Nanobody replacements against UPF0235 protein glr3835

The site on UPF0235 protein glr3835, from Gloeobacter violaceus, posed a problem of mixed chemistry. Its loops were rich in proline, glycine and small nonpolar residues, while the neighboring strands and helices carried both acidic and basic side chains. A binder had to cover the nonpolar surface without stripping water from charges it could not pair.

Target sequence: MRSPLPPMPDPEAFPPGAVSVDAGGITLTVWAQPRASCSEVVGWQQNAFKVRLAAPPVEGKANAECVALIAAFFGVPRRQVSLVQGQQGRHKKIRIEAPADLLLVALQKLS

Starting nanobody (VHH) sequence: QVQLVESGGGLVQPGGSLRLSCAASGRGGAFSNFKFMAWFRQAPGQGLEAVATIFSDGGSTYYADSVKGRFTISRDNSKNTLYLQMNSLRAEDTAVYYCAAINRYRPGYVYWGQGTLVTVSS

The two are predicted to dock like this:
Amino acid sequence: MRSPLPPMPDPEAFPPGAVSVDAGGITLTVWAQPRASCSEVVGWQQNAFKVRLAAPPVEGKANAECVALIAAFFGVPRRQVSLVQGQQGRHKKIRIEAPADLLLVALQKLS
Amino acid sequence: QVQLVESGGGLVQPGGSLRLSCAASGRGGAFSNFKFMAWFRQAPGQGLEAVATIFSDGGSTYYADSVKGRFTISRDNSKNTLYLQMNSLRAEDTAVYYCAAINRYRPGYVYWGQGTLVTVSS
């Protein structure tokens, strides 16, 4: 039991498929809505972490704003947050690299 | 092969202070090879809890609410050493404290130290 891995999250704590966890962080399924009046975290909707983005849906701008919003939500450096899937769509997989238990606490406060 | 060795644990009275150190050595042990380093703790009968994190670029930090304002994580890159300054210690801070380093190039791969015991008791 030396070098234990962090415990996996309770699968009922979050919508199915919305959060995956490993020792170095989490991967979050994000539903991004562009052309909103302001950038904001909405919460859980349709098995995803929904965000609204002020940026238009042009390649790069909406993705960069999404990454920045997620980084600000968790209070981690932007370099710890990356888009790993869904560059061209509204449904994205976002990787956050920080201790997973601290990230999961932040998500649970949203509920 | 990266090796992390913690030191500085011991017995201290409530309200006291203690400074933990974690020396990183071996191939790949330079801090530029990590995404972040962190201190975790495990109290008797409890799960592992991250208490403080320092990110490899810029030195940004991230703390658990339970230690914010009392603990300070820092590093000395020239000595390849991570520190945890613990002030205003409480009985609930009693735990084995582990240093961890997350590999930049192998996602999910974590190097762990052996741990150092901190006991806060009056």
């Amino acid at each position: 039991m030396r070098s234990p891995l962090p415990p996996m999250p309770d699968p009922e704590a979050f919508p199915p498929g919305a959060v995956s966890v490993d020792a170095g962080g989490i991967t979050l399924t994000v539903w991004a809505q562009p052309r909103a009046s302001c950038s904001e975290v909405v919460g859980w909707q349709q098995n995803a972490f929904k965000v609204r983005l002020a940026a238009p849906p042009v390649e790069g701008k909406a993705n960069a704003e999404c990454v920045a919003l997620i980084a600000a939500f968790f209070g981690v450096p932007r370099r710890q947050v990356s888009l790993v899937q869904g560059q061209q769509g509204r449904h994205k997989k976002i990787r956050i690299e920080a201790p997973a238990d601290l990230l999961l606490v932040a998500l649970q406060k949203l509920s | 092969q990266v090796q992390l060795v913690e030191s500085g644990g011991g017995l201290v009275q409530p309200g006291g202070s203690l400074r933990l150190s974690c020396a990183a050595s071996g191939r790949g042990g330079a801090f530029s090879n990590f995404k972040f380093m962190a201190w975790f703790r495990q109290a008797p009968g409890q799960g592992l809890e991250a208490v403080a994190t320092i990110f490899s670029d810029g030195g940004s930090t991230y703390y658990a609410d339970s230690v914010k304002g009392r603990f300070t994580i820092s590093r000395d890159n020239s000595k390849n050493t991570l520190y945890l300054q613990m002030n205003s210690l409480r009985a609930e801070d009693t735990a084995v404290y582990y240093c961890a380093a997350i590999n930049r190039y192998r996602p999910g791969y974590v190097y762990w130290g052996q741990g150092t015991l901190v006991t806060v008791s009056s």

All structures and binding outcomes here were computed, not measured in the lab. Numbering is sequential along each chain and follows no antibody scheme. A script chose the replacements, and each trial was compared with its parent, the best design up to that point.

In the starting model, binder F36, F40, A50 and T53 gathered around target P99, and binder F55 lay against target V76, P77, Q80 and A98. Salt bridges joined binder K35 to target E97 and binder D65 to target K109.

The first trial made V110→F in CDR3, and its predicted interface was worse than the parent's. Valine had rested against target A23, and phenylalanine did the same. Elsewhere, the framework gained contacts with target S3 and P6, but binder F36 lost target G24, and binder A50 lost both its packing with target P99 and its backbone hydrogen bond to D101. The larger ring may have tipped the binder toward the target's N-terminus at the expense of the P99 region. Valine was retained.

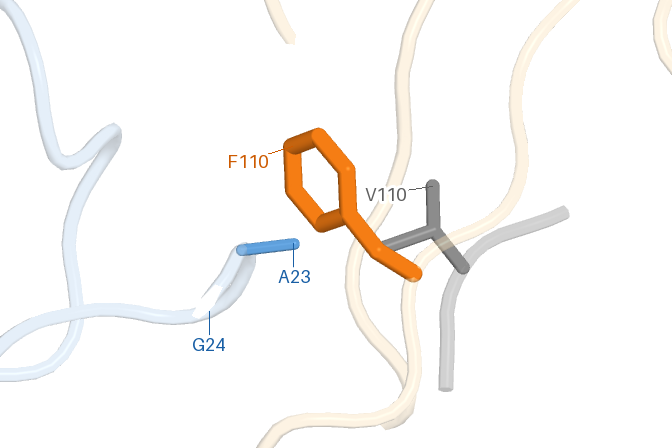
Binder V110→F beside target A23 and G24, with the old side chain gray, the new one orange and target residues blue. In every panel, a dashed line is a polar contact in that particular model; the description keeps to bonds found in a majority of the models.

The G29→S + S56→W + I102→L variant was set against the parent, and its predicted binding was superior. In CDR2, S56 had made no steady contact, whereas tryptophan reached target R79 and hydrogen-bonded to Q80, as a large ring with an NH donor can. In CDR3, leucine kept isoleucine's contact with target G24 and added E97. Binder K35 also gained a backbone hydrogen bond to target Q80, while CDR1 position 29 had no steady contact in either form. Positions 56 and 102 seemed the likelier contributors, but neither was isolated. All three replacements were carried forward.

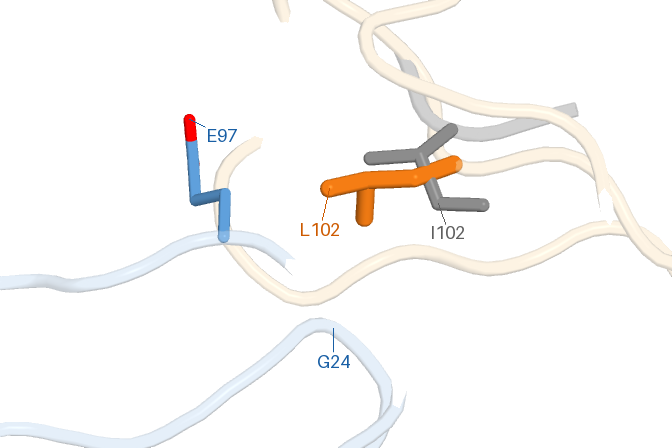
Binder I102→L with target G24 and E97.

For K35→L + W56→S + N103→D, the computed verdict was strongly unfavorable, and the binder could no longer be placed with confidence. The replacements removed the CDR1 charge that had paired with target E97 and the tryptophan that had engaged target R79 and Q80. Binder N103, in CDR3, had held no steady contact. Since the starting design had docked with serine at 56, the missing lysine was a plausible cause, though the three effects could not be separated. The parent was kept.

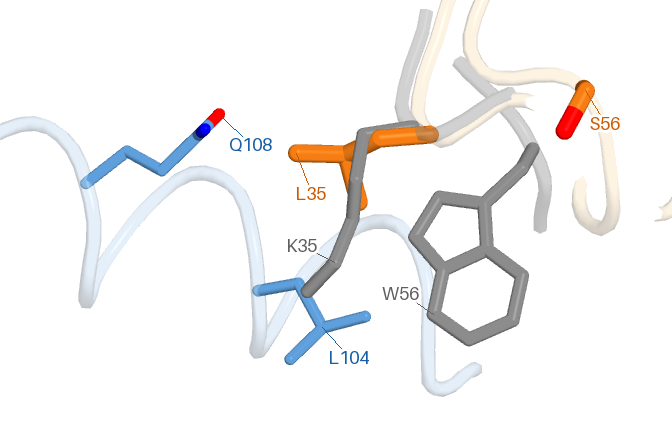
Binder K35→L + W56→S, with the old binder laid onto the new pose and target L104 and Q108 drawn.

Y62→V + N103→D + R106→S left the nanobody a slightly stronger predicted binder. In CDR2, Y62 had hydrogen-bonded to the backbone of target F74 and packed against target V76 and L102. The smaller valine only grazed target G75 and L102. Neither CDR3 position had a steady contact before or after, although both replacements made the binder's net charge more negative. The contacts did not explain the gain. All three were carried forward, and the result suggested that N103→D had not been the main trouble in the preceding trial.

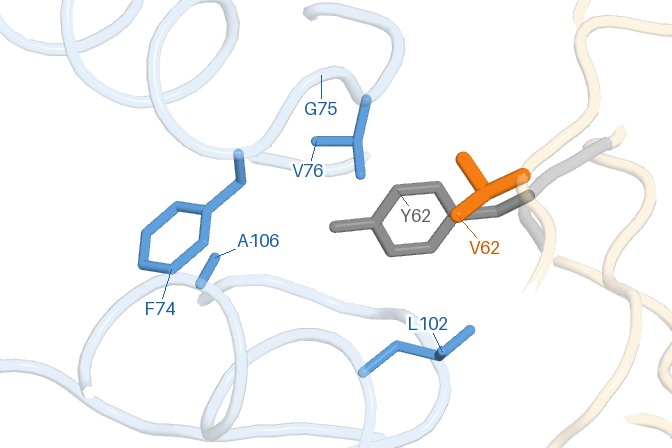
Binder Y62→V with target F74, G75, V76, L102 and A106.

With G108→T in CDR3, the modelled interface was slightly better than the parent's. Glycine had only brushed target D22, A23, G24 and R95. Threonine settled against D22, and the adjacent binder P107 gained a backbone hydrogen bond to target R95. A branched side chain restricts the backbone far more than glycine does, so the replacement may have steadied the loop while adding a little contact surface. It became part of the parent.

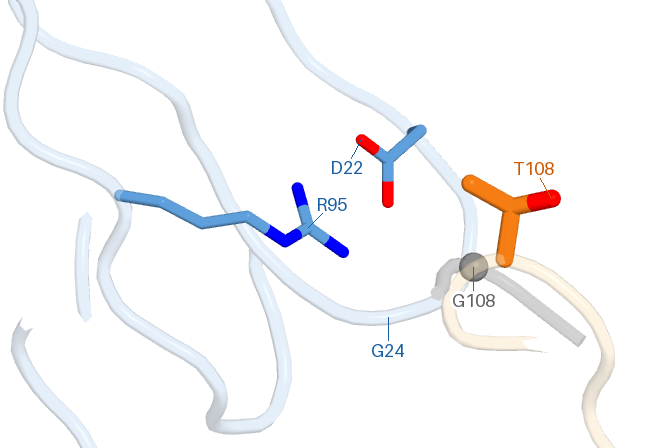
Binder G108→T with target D22, G24 and R95.

Compared with the parent, the F36→L variant was far inferior in predicted binding. This CDR1 phenylalanine had lain across target E97, A98 and P99, and with leucine no reliable pose emerged. Leucine preserved the nonpolar character, so hydrophobicity alone appeared insufficient. A flat aromatic face packs well against proline and the neighboring backbone, and a shorter, branched side chain probably could not reproduce that fit. F36 stayed.

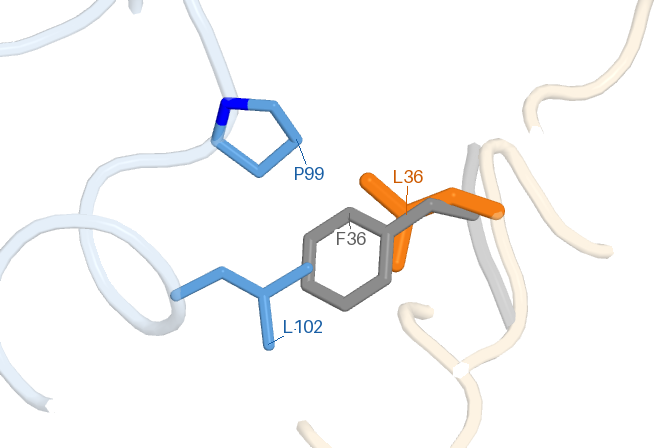
Binder F36→L, with the old binder superimposed on the new pose and target P99 and L102 drawn.

The computed verdict on T53→F + T108→N + V110→H was strongly unfavorable. In the parent, CDR2 T53 had touched target P99, while CDR3 T108 and V110 had touched target D22 and A23, respectively. Each compact side chain became larger, and the variant's placement was too uncertain to yield new contacts. Crowding around target P99 was a reasonable suspicion, as was a ring at binder position 110, where phenylalanine had already fared poorly. None of the replacements was kept.

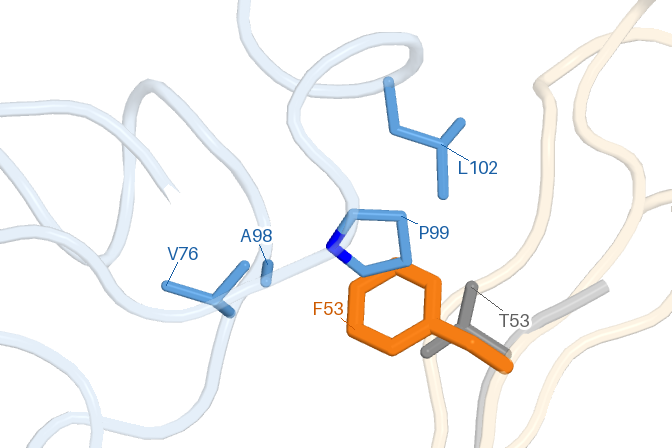
Binder T53→F with target V76, A98, P99 and L102.

F36→K + T53→W + W56→H made the nanobody a far weaker predicted binder, with no dependable pose. Binder F36 and T53 had both met target P99, and the trial put a flexible, charged chain at the first position and a very bulky ring at the second. Histidine also had less reach than the tryptophan that had hydrogen-bonded to target Q80. Losing F36 might have sufficed, given the leucine result, but any of the three could have contributed. The parent was unchanged.

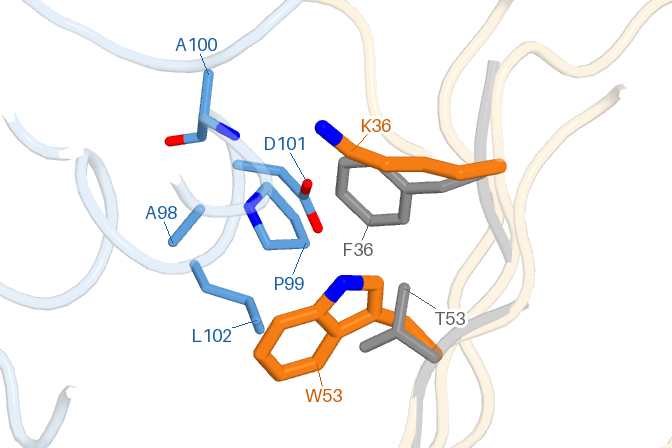
Binder F36→K + T53→W, with the old binder laid onto the new pose and target A98, P99, A100, D101 and L102 drawn.

The predicted interface for V62→Y was worse than the parent's. Valine had made only glancing contact with target G75 and L102. The restored tyrosine recovered its hydrogen bond to the backbone of target F74 and packed against target F74, V76, A98 and L102. Binder Y98 and Y109 also gained contacts near the target's N-terminus. These additions did not account for the decline, and they showed that a busier interface need not be a better one. Because the reversal was made alone, it supported valine over tyrosine in this background, and V62 was retained.

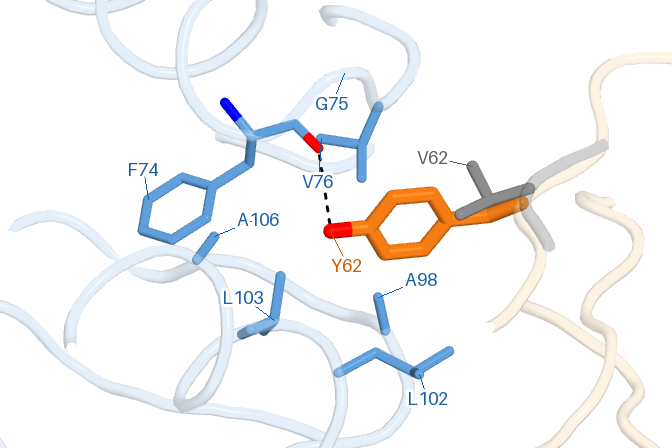
Binder V62→Y with target F74, G75, V76, A98, L102, L103 and A106.

When F36→M was set against the parent, its computed binding was far inferior. Methionine still touched target E97, A98 and P99, as phenylalanine had. However, binder W56 lost its hydrogen bond to target Q80, binder L102 lost target E97, and binder T108 lost target D22, while framework residues picked up target R2. A flexible chain apparently reached the same partners without holding the rest of the binder in place. Together with the leucine result, this suggested that the ring's shape and rigidity mattered. F36 was kept.

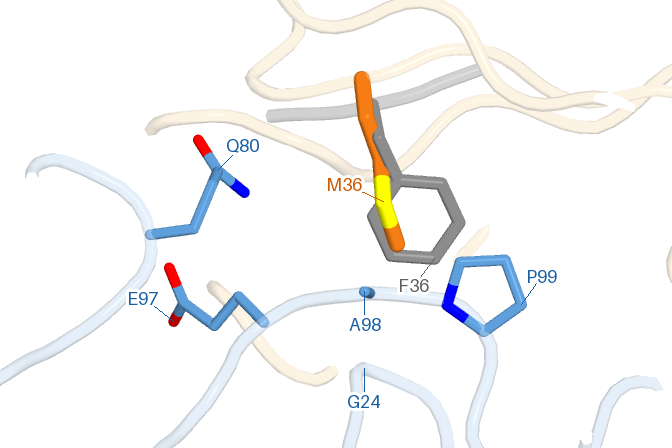
Binder F36→M with target G24, Q80, E97, A98 and P99.

For F31→L in CDR1, the predicted verdict was slightly favorable. Neither side chain made steady contact with the target. The one contact gained was the backbone hydrogen bond between binder K35 and target Q80, which had appeared in an earlier parent and since lapsed. Leucine may have let CDR1 settle differently, though such an indirect effect remained an inference. The replacement was carried forward.

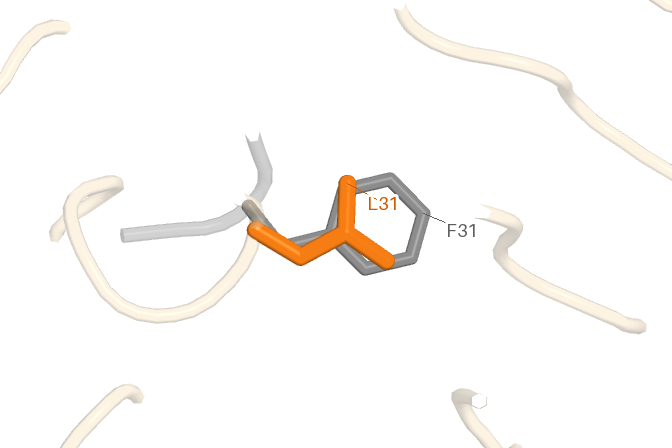
Binder F31→L, with no target residue near enough to be drawn.

K35→E + V62→E + V110→M left a far weaker predicted binder that could not be confidently docked. Binder K35 had packed against target E97, formed a salt bridge with it and made the backbone hydrogen bond to target Q80. In that pose, glutamate would have set like charges side by side. The second glutamate would have brought charge near target G75 and L102, and methionine lengthened the side chain that had met target A23. Repulsion at position 35 was a plausible explanation but was not tested alone. The parent stood.

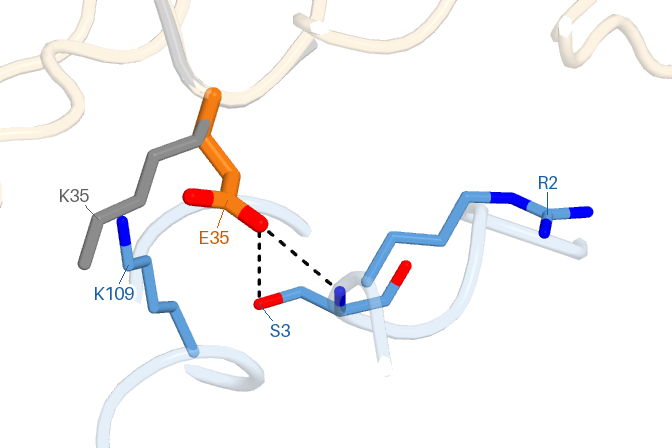
Binder K35→E, with the old binder superimposed on the new pose and target R2, S3 and K109 drawn.

With L102→Q + Y109→V + Y111→W, all in CDR3, the modelled interface was worse than the parent's. Binder L102 had packed against target G24 and E97. Glutamine kept G24 and hydrogen-bonded to its backbone, but gave up E97. Binder positions 109 and 111 had no steady contacts before or after. Packing shifted along the target's N-terminus and binder D57 gained target R79, while the backbone hydrogen bonds of binder K35 to target Q80 and binder P107 to target R95 disappeared. The new contacts apparently did not repay these losses, although replacing the tyrosines might also have reshaped the loop. Nothing was carried forward.

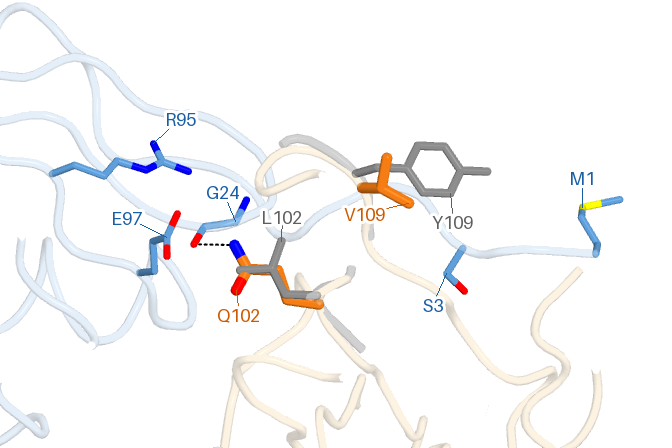
Binder L102→Q + Y109→V with target M1, S3, G24, R95 and E97.

Against the parent, the F36→R + W56→T + Y109→K variant was far inferior in predicted binding, and its pose was unresolved. Arginine put a charge where the ring had covered target E97, A98 and P99, and threonine was probably too short to keep tryptophan's hydrogen bond to target Q80. Binder Y109 had had no steady partner. The result agreed with every other replacement of F36, without isolating that position. The parent was kept.

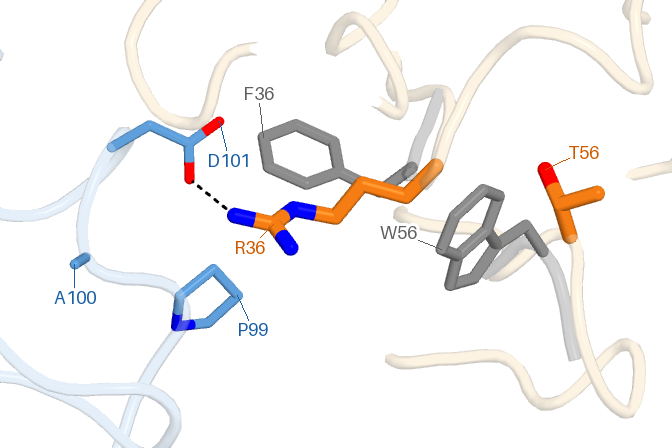
Binder F36→R + W56→T, with the old binder laid onto the new pose and target P99, A100 and D101 drawn.

The best design overall carried G29→S + F31→L + S56→W + Y62→V + I102→L + N103→D + R106→S + G108→T. Its predicted binding was far better than the starting design's, and its interface was modelled with confidence.

Final sequence: QVQLVESGGGLVQPGGSLRLSCAASGRGSALSNFKFMAWFRQAPGQGLEAVATIFWDGGSTVYADSVKGRFTISRDNSKNTLYLQMNSLRAEDTAVYYCAALDRYSPTYVYWGQGTLVTVSS

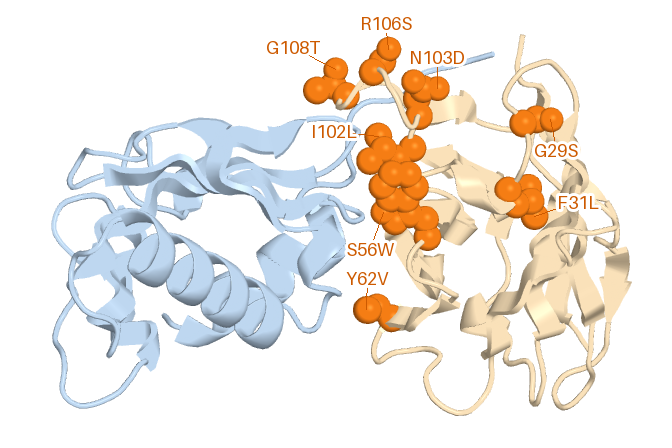
The whole final complex, with the target pale blue, the binder pale orange and side chains that differ from the start shown as orange spheres.

The predictions favored close nonpolar packing around target P99, with polar partners nearby. The clearest preference was for phenylalanine at binder position 36, where even leucine and methionine fared far worse. Lysine at 35, opposite target E97, and a compact threonine at 53 also appeared favored, though they were replaced only in combinations. Binder F40 and A50 completed the packing on target P99, and binder F55 covered target V76 and P77, but these were never varied. Around that center, the favored binder offered W56 to target Q80, its own L102 to target G24 and E97, T108 to target D22 and V110 to target A23. Of these, only 108 and 110 were tested alone.

The predictions argued against losing the ring at binder position 36, placing phenylalanine at 110 or restoring tyrosine at 62. Less directly, they argued against removing the positive charge at 35 or putting a large aromatic at 53. Extra contacts with the target's N-terminus repeatedly accompanied poorer predicted binding, so they were no substitute for the fit around target E97, A98 and P99.